# Fitting a nanobody to the helix and loop of a pentapeptide repeat protein

A methionine lay at the heart of this site, projecting from a helix just ahead of a loop rich in glycine and alanine. The target was a pentapeptide repeat-containing protein from Burkholderiales, and the binder was a nanobody. Every structure and outcome here was computed, and none comes from measurement.

Target sequence: MSSQLIILAHDMWRKGAGGAPAGLVGQADSFAYAGLDLDLAQFAGSAFAGTSFAATSFKQAGWSACQFTGCNFTQCDFSGISVTGCTFVNCSFSESQFNAARLSGSTFTGCTWTGLSFDGGSWSQVDVLDCRGHRVTASNLRGQQVNFTGSHFEELEFSNAVINS

Starting nanobody: QVQLQESGGGLVQPGGSLRLSCAASGRTFGTLYMSWFRQAPGKEREFVATAVTLFGFTFYADSVQGRFTVSRDNAKNTVYLQMNSLKPEDTAVYYCAIFRLGSLGRGPDYWGQGTQVTVSS

Numbering runs sequentially along each chain, not by an antibody scheme. In the starting model, binder Y33, T50 and F59 surrounded that methionine, target M12. Y33 also hydrogen-bonded to target D11. Binder F55 and F57 covered the start of the helix, while F47 and F99 lay against the loop. Each variant was built on the best design so far, the incumbent, and compared with it.

## 1. L32Y and Y33W

The CDR1 edits L32Y and Y33W scored below the starting design. L32 had only grazed target D11 and L36, whereas Y33 had bonded to D11 and rested on M12 and A17. The larger rings may have crowded the helix, but the variant had no reliable pose to show it.

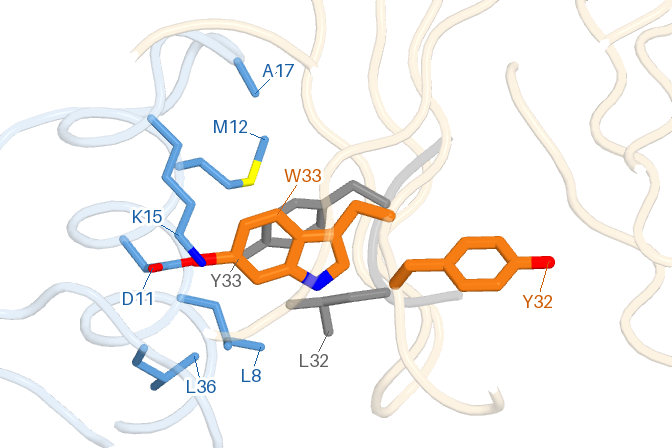
Y33W and L32Y near target D11, M12 and L36, with old side chains gray, new ones orange and target residues blue. Throughout, dashed lines are the polar contacts of just the one model drawn; only those that persist from model to model count as bonds in the text.

## 2. V52K

V52K, in CDR2, was computed to be unfavorable. The valine had sat at the edge of target L8 and M12. The lysine could not be placed with confidence, though a charge plausibly suits such greasy neighbors poorly.

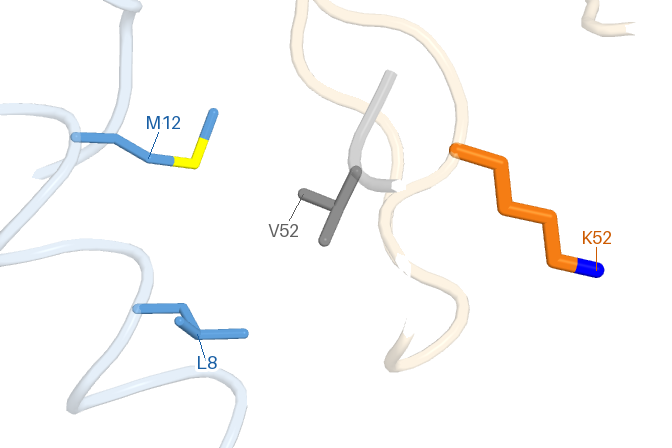
V52K beside target L8 and M12.

## 3. F99L and L104V

With F99L and L104V in CDR3, the variant scored below the incumbent. F99 had covered target K15, G16 and A17, while L104 had skimmed G35 and L36. The new pose was uncertain. Losing a flat ring against exposed backbone is a likely cost, although the two effects were not separated.

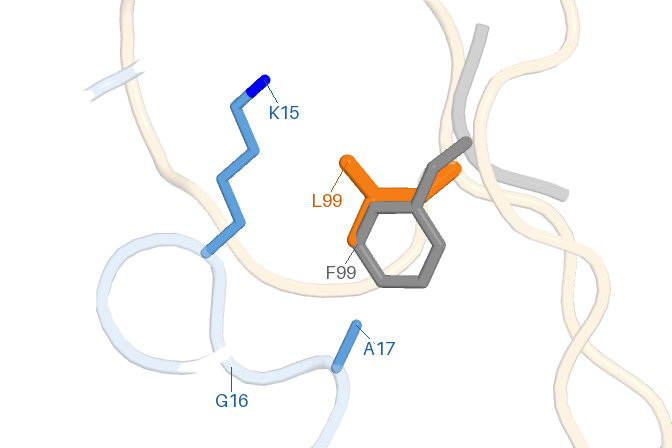
F99L beside target K15, G16 and A17.

## 4. Y33R

On its own, Y33R was computed to be unfavorable. Arginine might in principle pair with target D11, but no dependable pose emerged. A positive charge apparently could not replace a ring that both bonded to D11 and packed against M12 and A17.

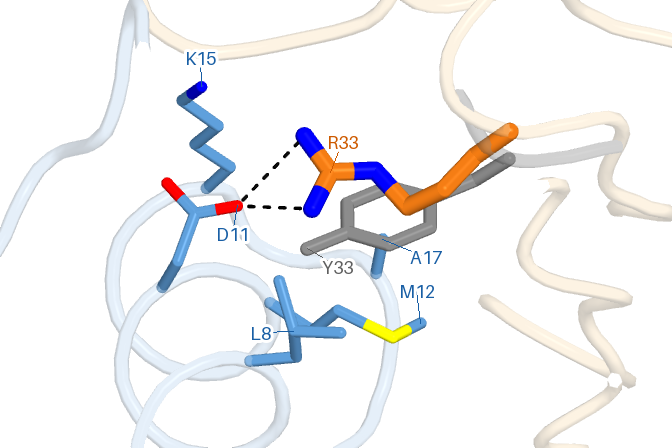
Y33R near target D11, M12 and A17.

## 5. Y33F and G56D

Y33F with G56D scored below the incumbent. Phenylalanine kept the ring but lacked the hydroxyl that had reached target D11, and aspartate added charge at a CDR2 glycine with no steady target contact. With the pose unresolved, either the missing bond or a disturbed loop could have been responsible.

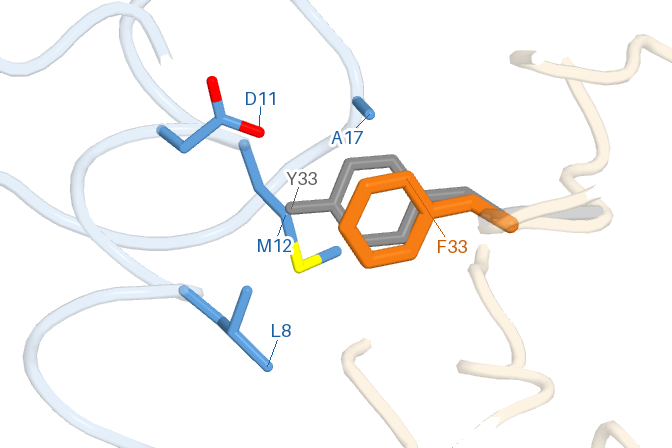
Y33F, laid onto the earlier design's pose, near target D11, M12 and A17.

## 6. Y33K, F55Y, F57Y and F99W

The combination of Y33K, F55Y, F57Y and F99W was computed to be unfavorable. It altered much of the aromatic surface at once: Y33 at target D11 and M12, F55 at Q4 and L8, F57 at L5, and F99 at K15 through A17. No trustworthy pose remained, and no single edit could be blamed.

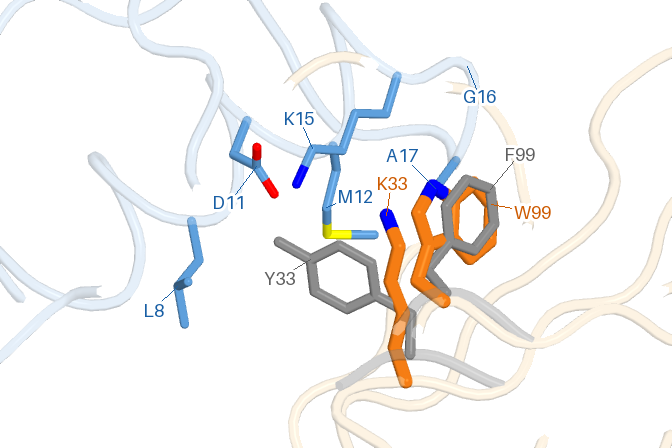
Y33K and F99W, laid onto the earlier design's pose, near target D11, M12, K15 and A17.

## 7. T50M and L104Y

The variant carrying T50M and L104Y scored below the incumbent. T50 had touched target M12 and hydrogen-bonded to the backbone of A17, while L104 had been peripheral. Methionine has no hydroxyl for that bond, which offers one explanation, but the complex was too uncertain to confirm it.

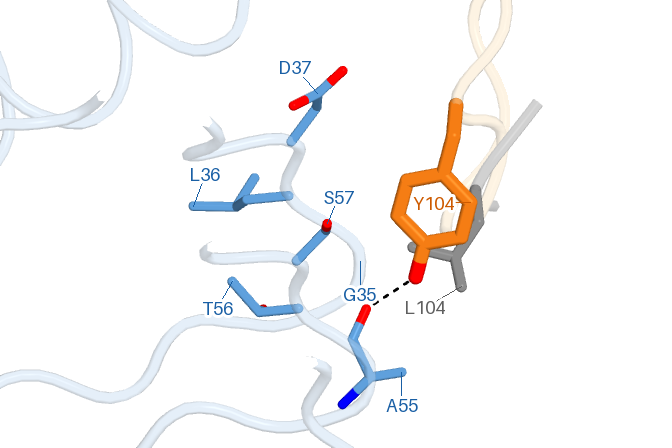
L104Y near target G35, L36, D37 and S57.

## 8. L101K and L104R

L101K and L104R together scored above the starting design and were carried forward. K101 gave up the leucine's faint contact with target A34, and position 104 shifted from brushing G35 and L36 to brushing D37 and S57. Binder R106 also ceased to lie close to the like-charged target R14. Better electrostatics may have helped, but contacts this light explain little.

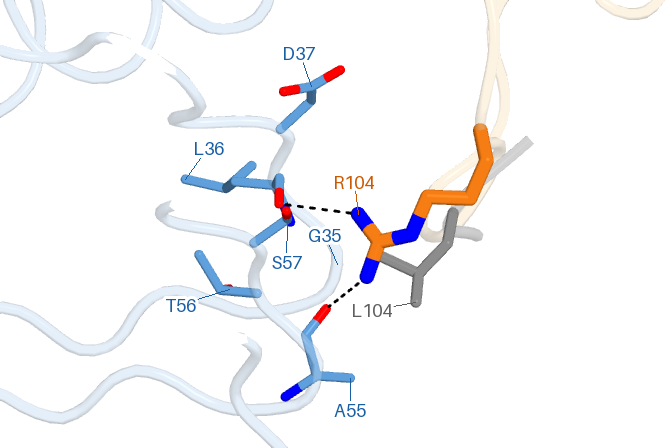
L104R near target G35, L36, D37 and S57.

## 9. F57Y and K101S

F57Y with K101S was computed to be favorable, giving a new incumbent. Y57 retained the ring's packing against target Q4, L5 and L8 and added hydrogen bonds to S2 and Q4. S101 bonded to the backbone of target A34, where the lysine had made no steady contact. Either polar addition could account for the gain.

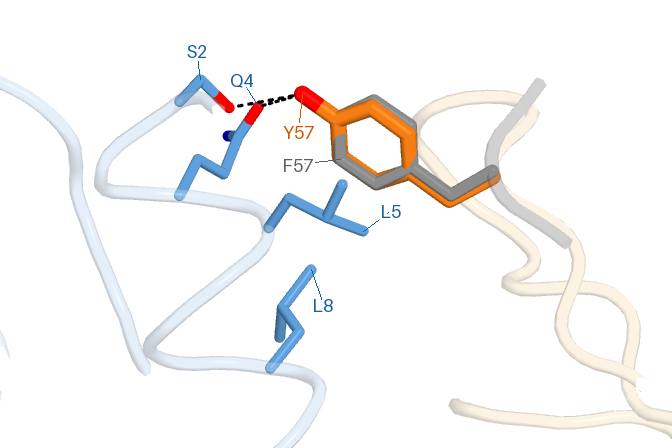
F57Y beside target S2, Q4, L5 and L8.

## 10. R104L

The reversion R104L scored below the incumbent, so arginine stayed. R104 had by now been modelled near target K59, a like charge, whereas leucine packed against D37 and S57. That exchange looks helpful, and the contacts do not explain the loss.

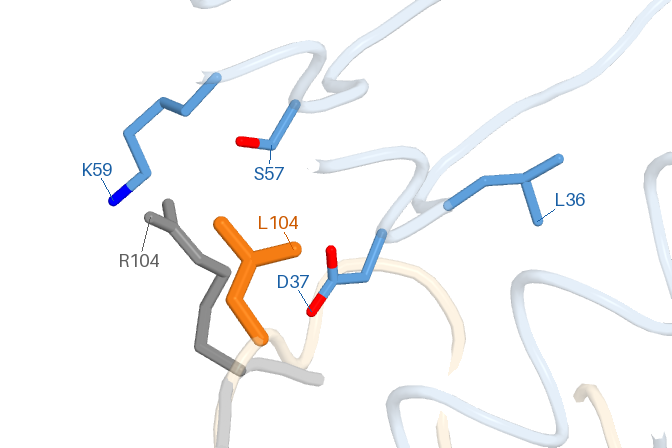
R104L near target D37, S57 and K59.

## 11. T50I and R106L

T50I and R106L were computed to be strongly unfavorable as a pair. Isoleucine kept threonine's branching but removed the hydroxyl that had bonded to the backbone of target A17. R106 had only skirted target R14 and K15. As in variant 7, no credible pose survived, which suggests a role for the hydroxyl without isolating it.

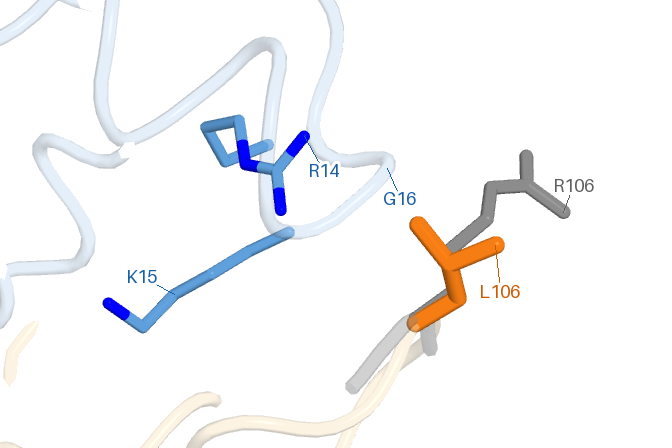
R106L near target R14, K15 and G16.

## 12. F59W

The single edit F59W scored far above the incumbent and was kept. Phenylalanine had contacted target L5, A9, M12 and G19. Tryptophan held these and also reached M1, G18 and A20, although binder T50 lost its packing against M12. The broader indole probably bridged helix and loop more fully, since glycine and alanine let a large ring approach the backbone.

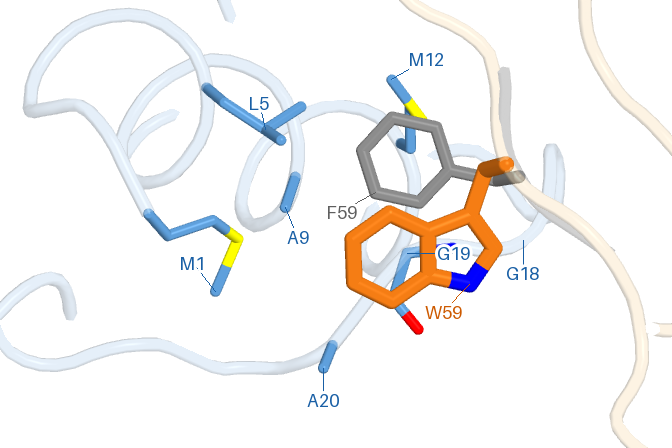
F59W among target M1, L5, A9, M12 and G18 through A20.

## 13. Y33R and Y57F

Combining Y33R with Y57F gave a variant that scored far below the incumbent. Y33 had been bonding to both target D11 and the backbone of L8, and Y57 to S2 and Q4. The pose became unreliable, plausibly because both tyrosines' polar anchors were removed together.

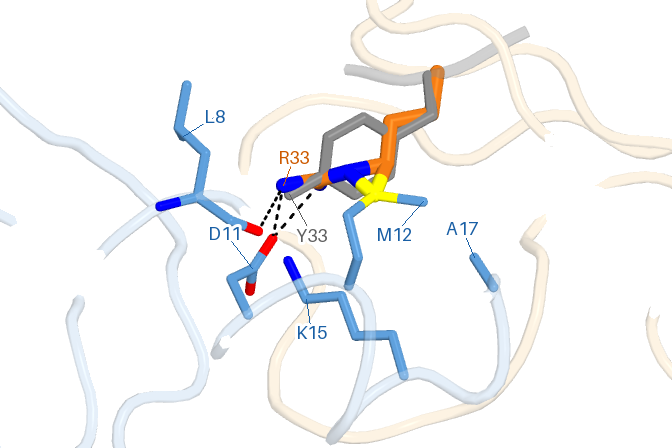
Y33R near target L8, D11, M12 and A17.

## 14. S101A and R104F

S101A with R104F scored level with the incumbent and was not adopted. Alanine lost the bond to the backbone of target A34, leaving only glancing contacts. Phenylalanine removed the charge near target K59 and settled against G35, L36 and D37. A loss and a gain may have cancelled, or neither mattered much.

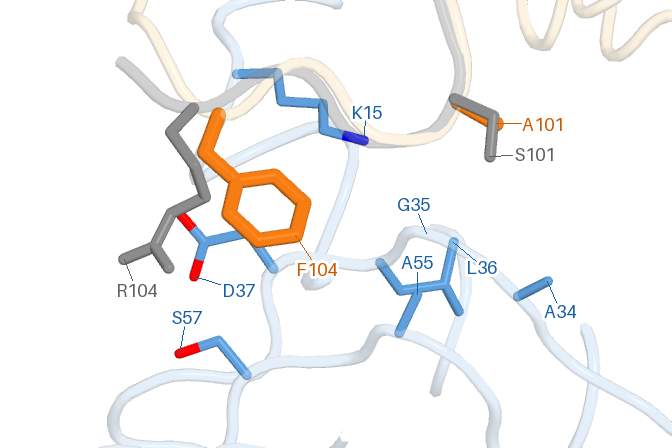
R104F and S101A near target A34, G35, L36 and D37.

## 15. S103L and G105R

S103L and G105R were computed to be roughly neutral together, and the incumbent stood. Both original residues had lightly touched target K15, and G105 also R14. L103 packed against target D37 and S57, while R105 found no steady partner. Once more, added hydrophobic contact on this flank came with no net benefit.

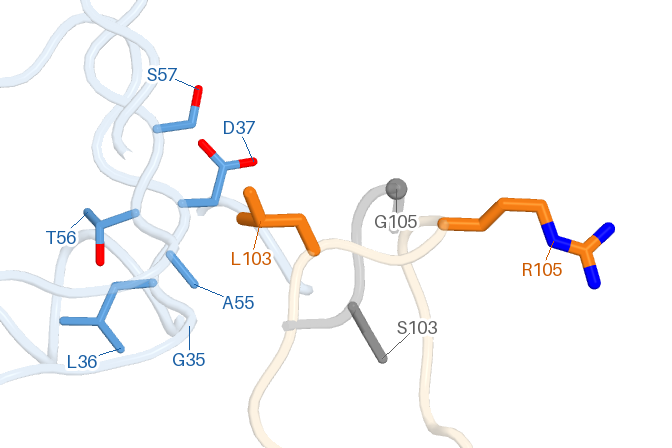
S103L and G105R with target L36, D37 and S57.

## 16. F99S and G105P

The pair F99S and G105P scored below the incumbent. Serine barely reached target K15 and A17, which the ring had covered, and proline only grazed R14. Elsewhere, binder T50 and V52 gained packing against target M12, and S101 traded its bond to A34 for contact with G35. The lost ring would fit variant 3, although proline may also have constrained CDR3.

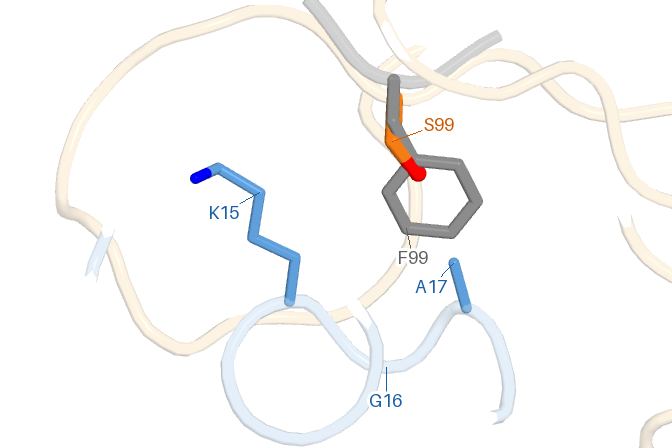
F99S beside target K15, G16 and A17.

## 17. T53V, R100G, S101K and P108A

Together, T53V, R100G, S101K and P108A were computed to be favorable, and all were retained. Where R100 had scarcely touched target K15, G100 hydrogen-bonded to it through its own backbone, and binder R106 gained packing there. K101 replaced serine's bond to target A34 with packing against A34 and G35. Positions 53 and 108 made no steady contact before or after. CDR3 may have relaxed around K15, but the credit belongs to the set.

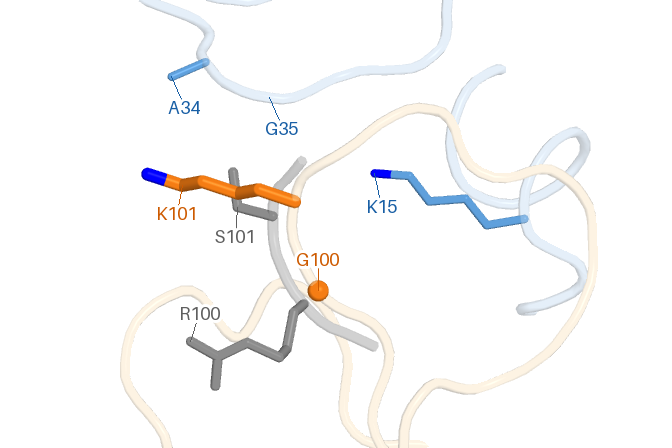
S101K and R100G near target K15, A34 and G35.

## 18. Y33W, Y57M, R106K and G107E

With Y33W, Y57M, R106K and G107E, the variant scored far below the incumbent. Both tyrosines had supplied hydrogen bonds and packing along the helix. R106 had bonded to the backbone of target W13, and G107 had paired backbone to backbone with K15. No convincing pose remained to show which disruption mattered most.

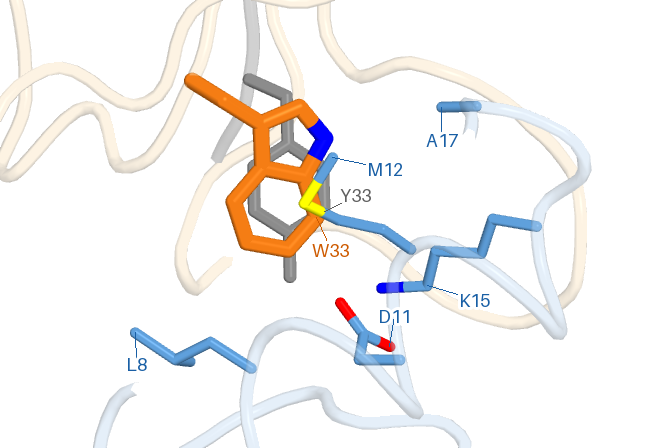
Y33W near target L8, D11, M12 and A17.

## What the predictions favor

The best design was variant 17, which scored far above the start and had a confidently predicted interface. Its net edits were T53V, F57Y, F59W, R100G, L101K, L104R and P108A.

Final nanobody: QVQLQESGGGLVQPGGSLRLSCAASGRTFGTLYMSWFRQAPGKEREFVATAVVLFGYTWYADSVQGRFTVSRDNAKNTVYLQMNSLKPEDTAVYYCAIFGKGSRGRGADYWGQGTQVTVSS

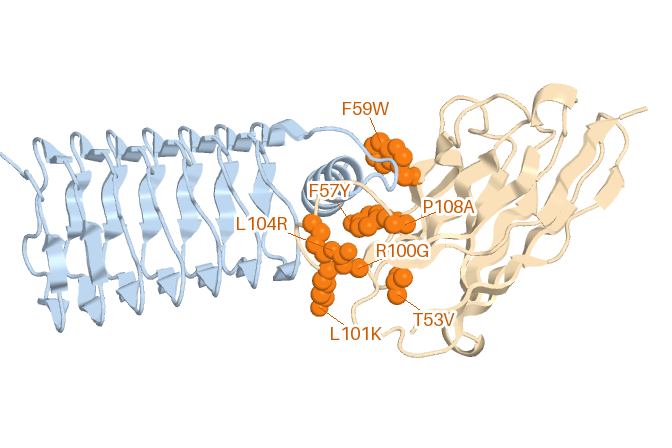
The final complex, with the target pale blue, the binder pale orange and side chains that differ from the start as orange spheres.

The predictions favor aromatic cover across the target's helix and glycine-rich loop. Tryptophan at binder position 59 had the clearest support, and in the final model it lay against target A9 and G18 through A20. Tyrosine suited position 33, bonding to target D11 while covering M12, and position 57, reaching S2 and Q4. Binder F47, F55 and F99 completed the packing, and the small hydroxyl-bearing T50 held the backbone of target A17.

In CDR3, the models favor backbone access to target K15, which binder glycines 100, 102 and 107 all hydrogen-bonded, with R106 packed alongside. Arginine was preferred to leucine at 104, and extra hydrophobic bulk near target D37 brought no evident reward. The predictions argue against replacing binder Y33 or putting lysine at 52. They also caution against losing the T50 hydroxyl or changing the F99 ring, although those edits were only tried alongside others.